Q: The target is the bacterial aromatic compound degradation protein PaaI: MAVRNAPQVRERIIHWDDPQQLANAGHATSGRAFLDAILAGDIPHPPICELIGFAFEEIDDGRVVMTFNPHESQYNPIGMVHGGAISTVLDSVMGCAVHSMLPRGRGYTTLELKVNMLRAVRTQTGQLHATGKVLHLGRQTAMAEASLIDKAGKVYARATTTCLVVDTQSIEVRYG

The starting design is a 75-residue minibinder: GDDDDDVDGGDMDRDEFNFVVQRMIQVARRMAGINLDLAINMVREALELADSYKGDTAPVKAQLEQLLEALLARR

The two are predicted to dock like this:
Amino acid sequence: MAVRNAPQVRERIIHWDDPQQLANAGHATSGRAFLDAILAGDIPHPPICELIGFAFEEIDDGRVVMTFNPHESQYNPIGMVHGGAISTVLDSVMGCAVHSMLPRGRGYTTLELKVNMLRAVRTQTGQLHATGKVLHLGRQTAMAEASLIDKAGKVYARATTTCLVVDTQSIEVRYG
Amino acid sequence: GDDDDDVDGGDMDRDEFNFVVQRMIQVARRMAGINLDLAINMVREALELADSYKGDTAPVKAQLEQLLEALLARR
């Protein structure tokens, strides 16, 4: 018996490690050392990297570059990469740029994210690069910007963020 | 003229400074009803940034000082 009209299902398989490993490693080191360890393969990438399809490429103090690989699993109902997927990549690269400048015991959380979508992204677009760069780092606030660009220098999106900088110990509440 | 003093590791330029400070003001105003201490601290950071900036900051410092006074009165 032949299955002549079985729907051609698209499939994408992702793997990730226990996210607590990453959280523990982040608390134990400076932000730069943490990110360097990810890039070196000493600790796993955050699961969101696998889910969306982006990866670390370069890490400098206050500047991070990630690759982004357009894939049909990221598509919106109109047939292009979802603005949310693009926003996730830009948020990640800006947050990591901020994190790269934080000493051990300091973390960050996003207060706001603004993304301007400038050009449609499809699988035919090919690999893009997201570059995040710190604009300001203070005691309790940080700001960063990012752009999503192809090899020819064409800009697909731009973003800015404001982050709160916190003591990581103040996030843990102890009782007793 | 022939300005080759574009120092990448140097001070903020005017456009970047204006953007950062105005965004800090916007965020502080939104945070004031949610976390007043954070809003106060953000304005204090903006004042410190303005103090370290080498360009004219008198109008923005006045704005920041007025905002700080208003926030402190709400504590």

Where do they meet?

A: The binder's first two helices lie across target strands bearing Leu111, Glu112, Lys133, Leu135, His136, Thr141, Met143, Thr160, Thr162 and Leu164, and the loop of Gly138, Arg139 and Gln140. Residues numbered above 100 are always the target's, and the rest the binder's. All structures and outcomes here are computed, not measured.

Q: The first trial makes the swaps V20A and M24K in helix 1. Val20 rests on the target's Leu135, His136 and Met143, and Met24 on His136. What happens?

A: A large predicted loss follows, and the binder has no reliable placement. Alanine probably leaves a gap while lysine brings charge into a largely nonpolar patch, though their effects can't be separated. The starting design remains the baseline, the best so far.

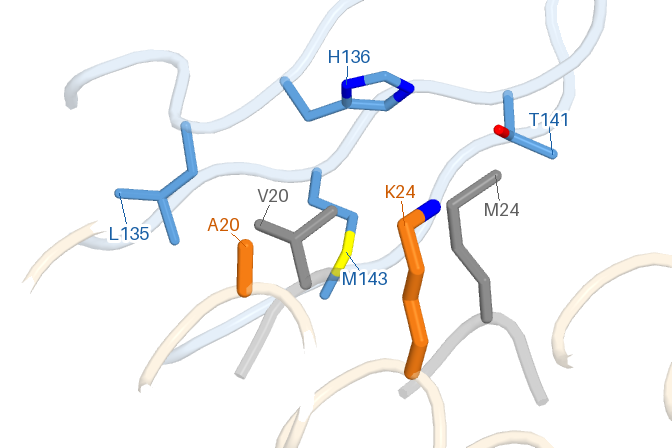
V20A and M24K, with old side chains gray, new ones orange, and the target's Leu135, His136, Thr141 and Met143 blue. Dashes in these pictures mark polar contacts in a single prediction; the text counts only contacts that most of the models share.

Q: What about N41Y, M42R and E45L in helix 2? Asn41 hydrogen-bonds to the target's Gln140, and Met42 touches Thr141. Glu45 lies against Gly138 and hydrogen-bonds to Thr141 and the backbone of Arg139 and Gln140.

A: Together they are predicted to weaken binding severely, leaving the pose uncertain. Leucine cannot make glutamate's hydrogen bonds, and the bulkier tyrosine and arginine may crowd the loop. The baseline stays.

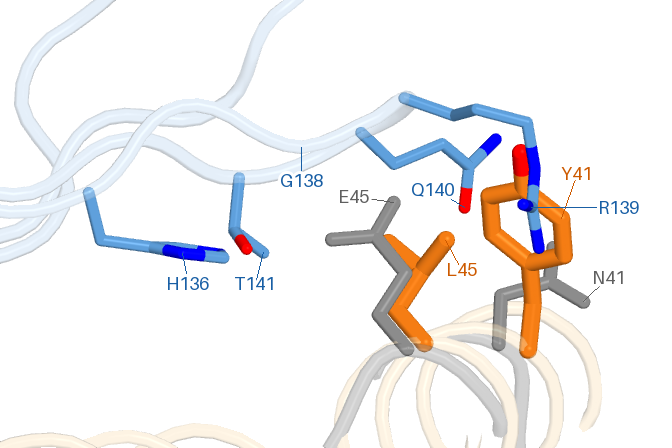
E45L and N41Y laid onto the earlier pose, by the target's His136 and its Gly138 to Thr141 stretch.

Q: Leu38, in helix 2, sits against the target's Leu164. How does L38G fare?

A: It is predicted to be deleterious and is dropped. No dependable pose emerges. Glycine removes the nonpolar contact and tends to loosen helices, and either could matter.

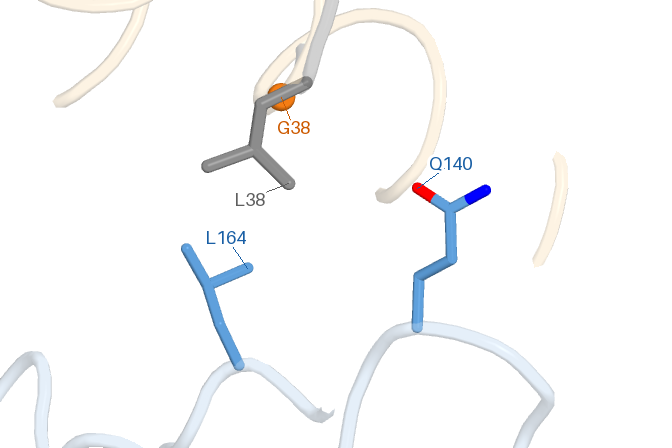
L38G beside the target's Gln140 and Leu164.

Q: And M12K in helix 1, where Met12 only grazes the target's Leu135?

A: The variant is more likely to bind, by the model, and becomes the baseline. Lys12 has no lasting contact with the target, so the contacts don't explain the gain.

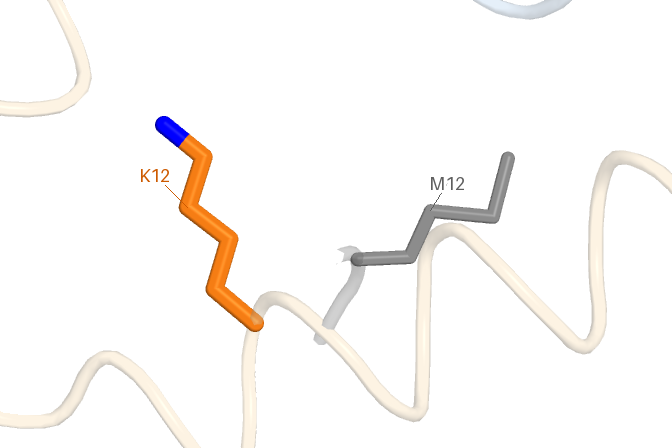
M12K, with the old binder laid onto the new pose and no target residue close enough to draw.

Q: Val7, early in helix 1, makes no regular target contact. What does V7T do?

A: It is predicted to be neutral and isn't kept. Threonine is similar in shape and also stays clear of the target.

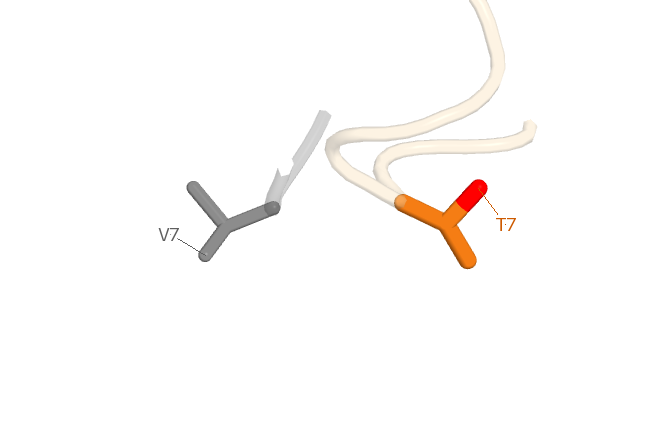
V7T, with the old binder superimposed on the new pose and no target residue in range.

Q: Suppose V7T comes with D6L, at another helix 1 position off the interface?

A: Predicted binding is about the same, so the baseline holds. Neither new side chain engages the target, which may be why losing a charge matters little.

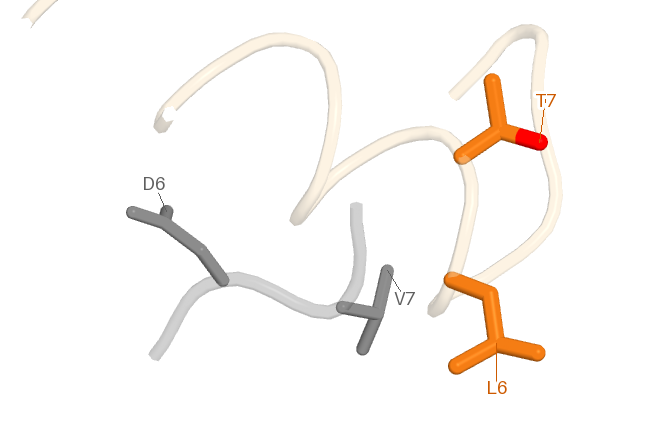
D6L and V7T, with the old binder laid onto the new pose and no target residue nearby.

Q: Next come D6L, D8S and N35R. Both aspartates are in helix 1, Asn35 is in the following loop, and none steadily touches the target.

A: This set is predicted to be neutral and is left behind. Arg35 merely brushes the target's Leu164, apparently too lightly to matter, while Leu6 and Ser8 gain no contacts.

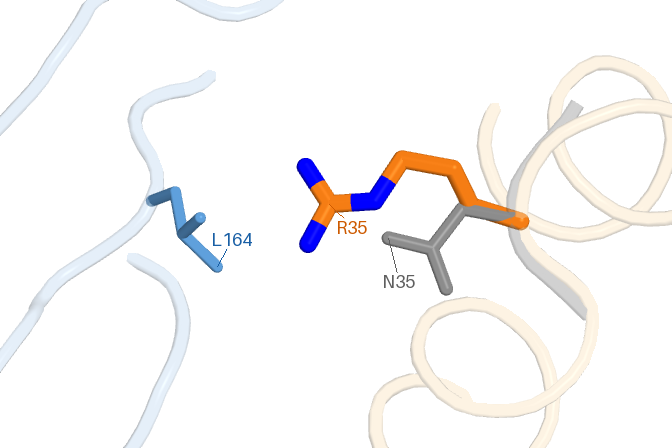
N35R near the target's Leu164.

Q: Arg30 in helix 1 forms a salt bridge with the target's Glu112, and Glu48 in helix 2 forms one with Arg139. What comes of R30I with E48H?

A: The pair is predicted to diminish binding, so the baseline stands. Neither Ile30 nor His48 keeps hold of the target. Losing the charge pairs is the likely cause, though this trial can't say which counts more.

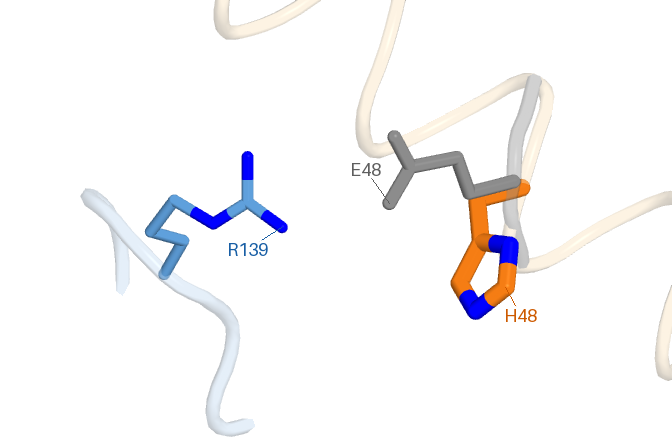
E48H beside the target's Arg139.

Q: Now V7T, M24Y and L49V. Val7 is off the interface, Met24 rests on the target's His136, and Leu49 in helix 2 just skims that histidine.

A: This is a predicted gain, and all three enter the baseline. Tyr24 hydrogen-bonds to His136 and lies against it, Thr141 and Met143. Val49 still skims His136, and Thr7 stays away. Elsewhere, Glu16 leaves Leu135, Asn41 loses its hydrogen bond to Gln140, and Arg23 is no longer near the like-charged Lys114.

Tyrosine's broad ring and hydroxyl plausibly suit this mixed polar and nonpolar patch. V7T was neutral alone, but M24Y and L49V aren't tested separately.

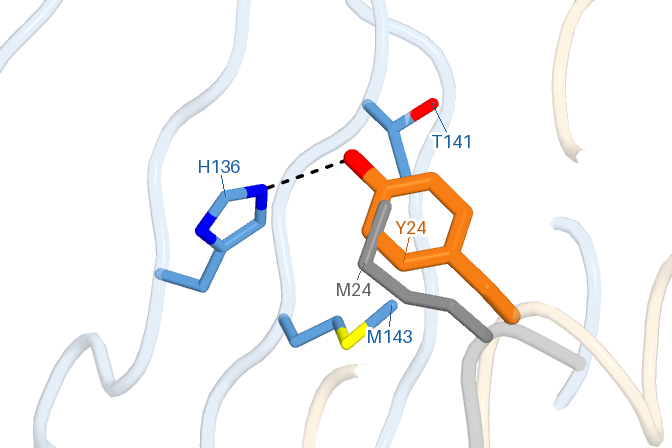
M24Y among the target's His136, Thr141 and Met143.

Q: What about L38K with E45R? Leu38 now touches the target's Leu111 and Leu164, while Glu45 hydrogen-bonds to Thr141 and the Gln140 backbone.

A: The variant is far less likely to bind, by the model, and is discarded. Its position on the target is unresolved. Lysine probably suits the leucine patch poorly, and arginine cannot accept hydrogen bonds as glutamate does. It may also repel Arg139.

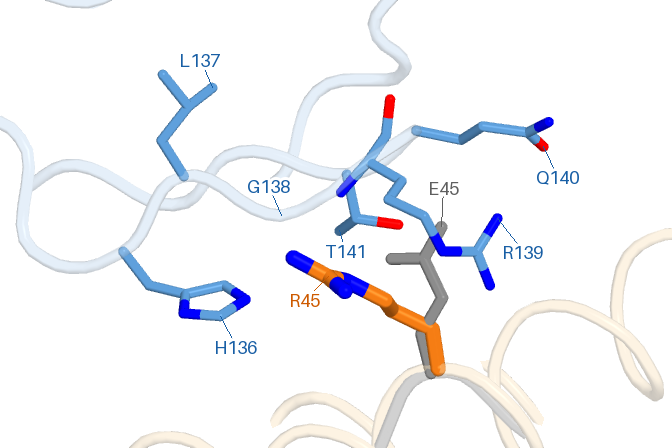
E45R laid onto the earlier pose, alongside target residues His136 through Thr141.

Q: In helix 1, Arg23 pairs with the target's Glu112, leans on Met143 and hydrogen-bonds to Thr160, while Gln26 has no steady partner. How do R23N and Q26R do?

A: They are predicted to strengthen binding and join the baseline. Asn23 keeps the Met143 contact and hydrogen-bonds to Thr162, while Arg26 takes over the Glu112 salt bridge. Asn41 regains its hydrogen bond to Gln140, and Val27 loses a contact with Glu112. The swaps may work as a pair, with a compact residue fitting against the strands and the charge arriving from one helical turn along.

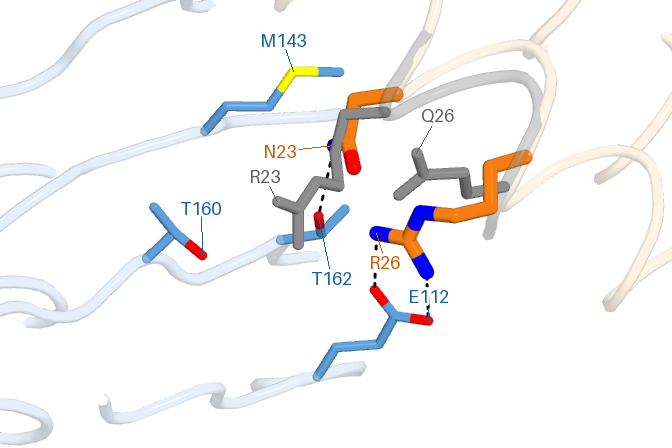
R23N and Q26R with the target's Glu112, Met143, Thr160 and Thr162.

Q: Then N23Y, Y24M and V49I? Asn23 meets the target's Met143 and Thr162, Tyr24 covers His136, Thr141 and Met143, and Val49 grazes His136.

A: They are predicted to be strongly deleterious, with no trustworthy pose, and the baseline is unchanged. Methionine at 24 gives up the hydrogen bond, but earlier designs accommodated it. A rigid ring crowding position 23 is therefore a suspect, though no swap is isolated.

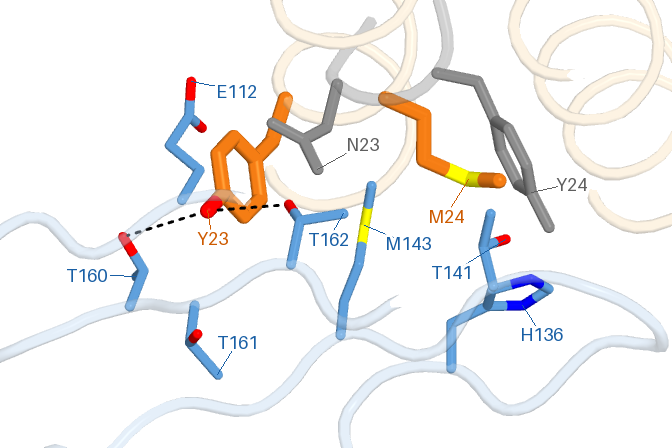
N23Y and Y24M near the target's Glu112, His136, Thr141, Met143, Thr160 and Thr162.

Q: Lys12 now sits near the target's like-charged Lys133, and Glu48 still pairs with Arg139. What do K12E and E48A bring?

A: There is no clear predicted change, and neither is kept. Glu12 and Ala48 find no steady partners, and Glu45 loses its hydrogen bonds to Gln140 and Thr141. Relief of repulsion may offset those losses, or the contacts may be dispensable here. The latter would point to Arg30 in the earlier R30I and E48H result.

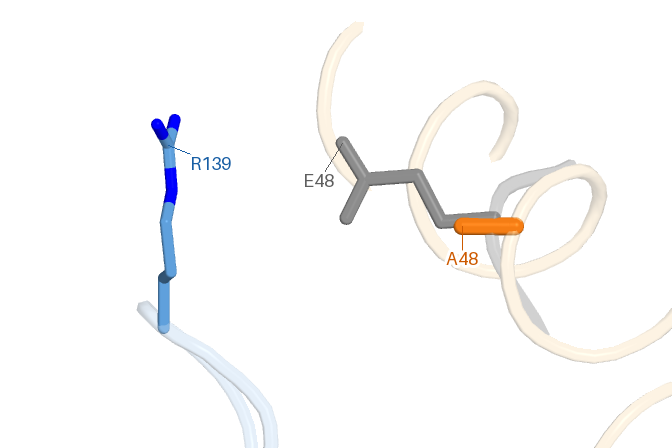
E48A beside the target's Arg139.

Q: And D5W, at a helix 1 position with no regular target contact?

A: The swap is predicted to be neutral, so Asp5 stays. Even tryptophan finds no partner from here.

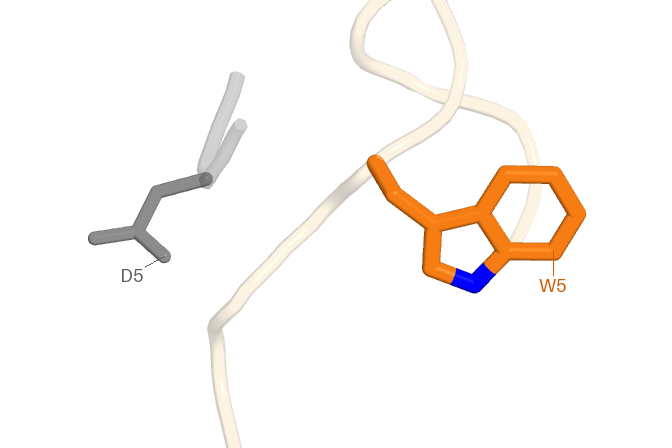
D5W, with the old binder laid onto the new pose and no target residue within drawing range.

Q: What about G1S and R30K? Gly1, at the binder's tip, is off the interface, and Arg30 pairs with the target's Glu112.

A: Predicted binding holds level, and the baseline is retained. Ser1 stays clear and Lys30 preserves the salt bridge, suggesting that either positive side chain serves.

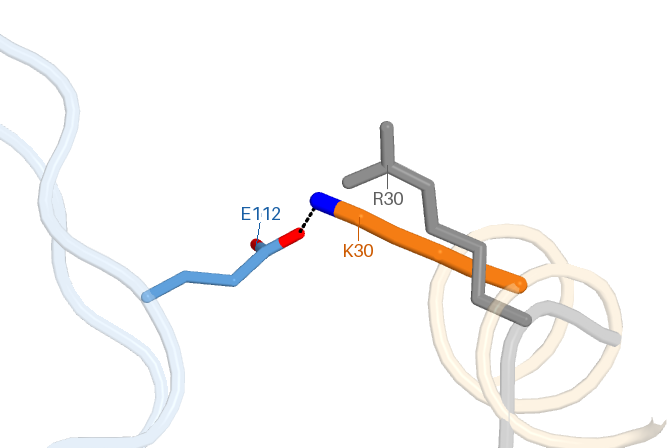
R30K beside the target's Glu112.

Q: Which design is best overall?

A: The one carrying V7T, M12K, R23N, M24Y, Q26R and L49V, a large predicted gain over the start with a confidently modelled interface: GDDDDDTDGGDKDRDEFNFVVQNYIRVARRMAGINLDLAINMVREALEVADSYKGDTAPVKAQLEQLLEALLARR

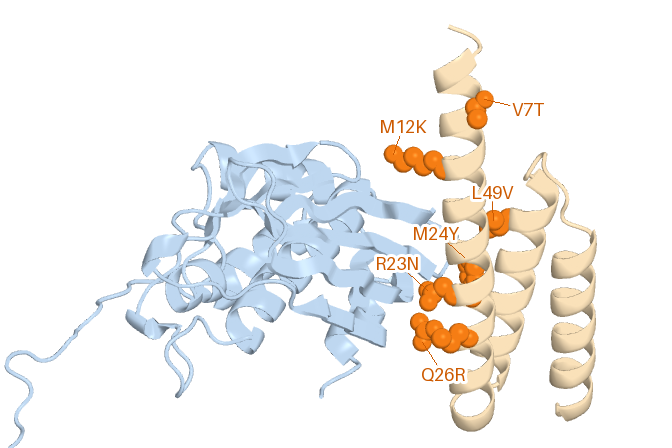
The final complex, target pale blue and binder pale orange, with side chains that differ from the start as orange spheres.

Q: So what does this target want from a binder?

A: The predictions favor nonpolar side chains over its strands: binder Phe19 on Leu135 and Thr160, Val20 on His136 and Met143, Val27 on Thr162, and Leu38 on Leu164. Phe19 and Val27 are never varied, so their roles rest on contacts alone.

Among these, the best design places Tyr24 and the compact Asn23 to hydrogen-bond with the target's His136 and Thr162. Positive residues at binder positions 26 and 30 meet Glu112. Asn41 and Glu45 hydrogen-bond around Gln140 and Thr141, though that grip and the Glu48 bridge to Arg139 are less clearly required.

The predictions argue against glycine at 38. With less certainty, since these swaps come in groups, they disfavor shrinking Val20, lysine at 24 or 38, tyrosine at 23, an uncharged residue at 30, and leucine or arginine at 45. Swaps in the binder's first eight residues show little predicted effect.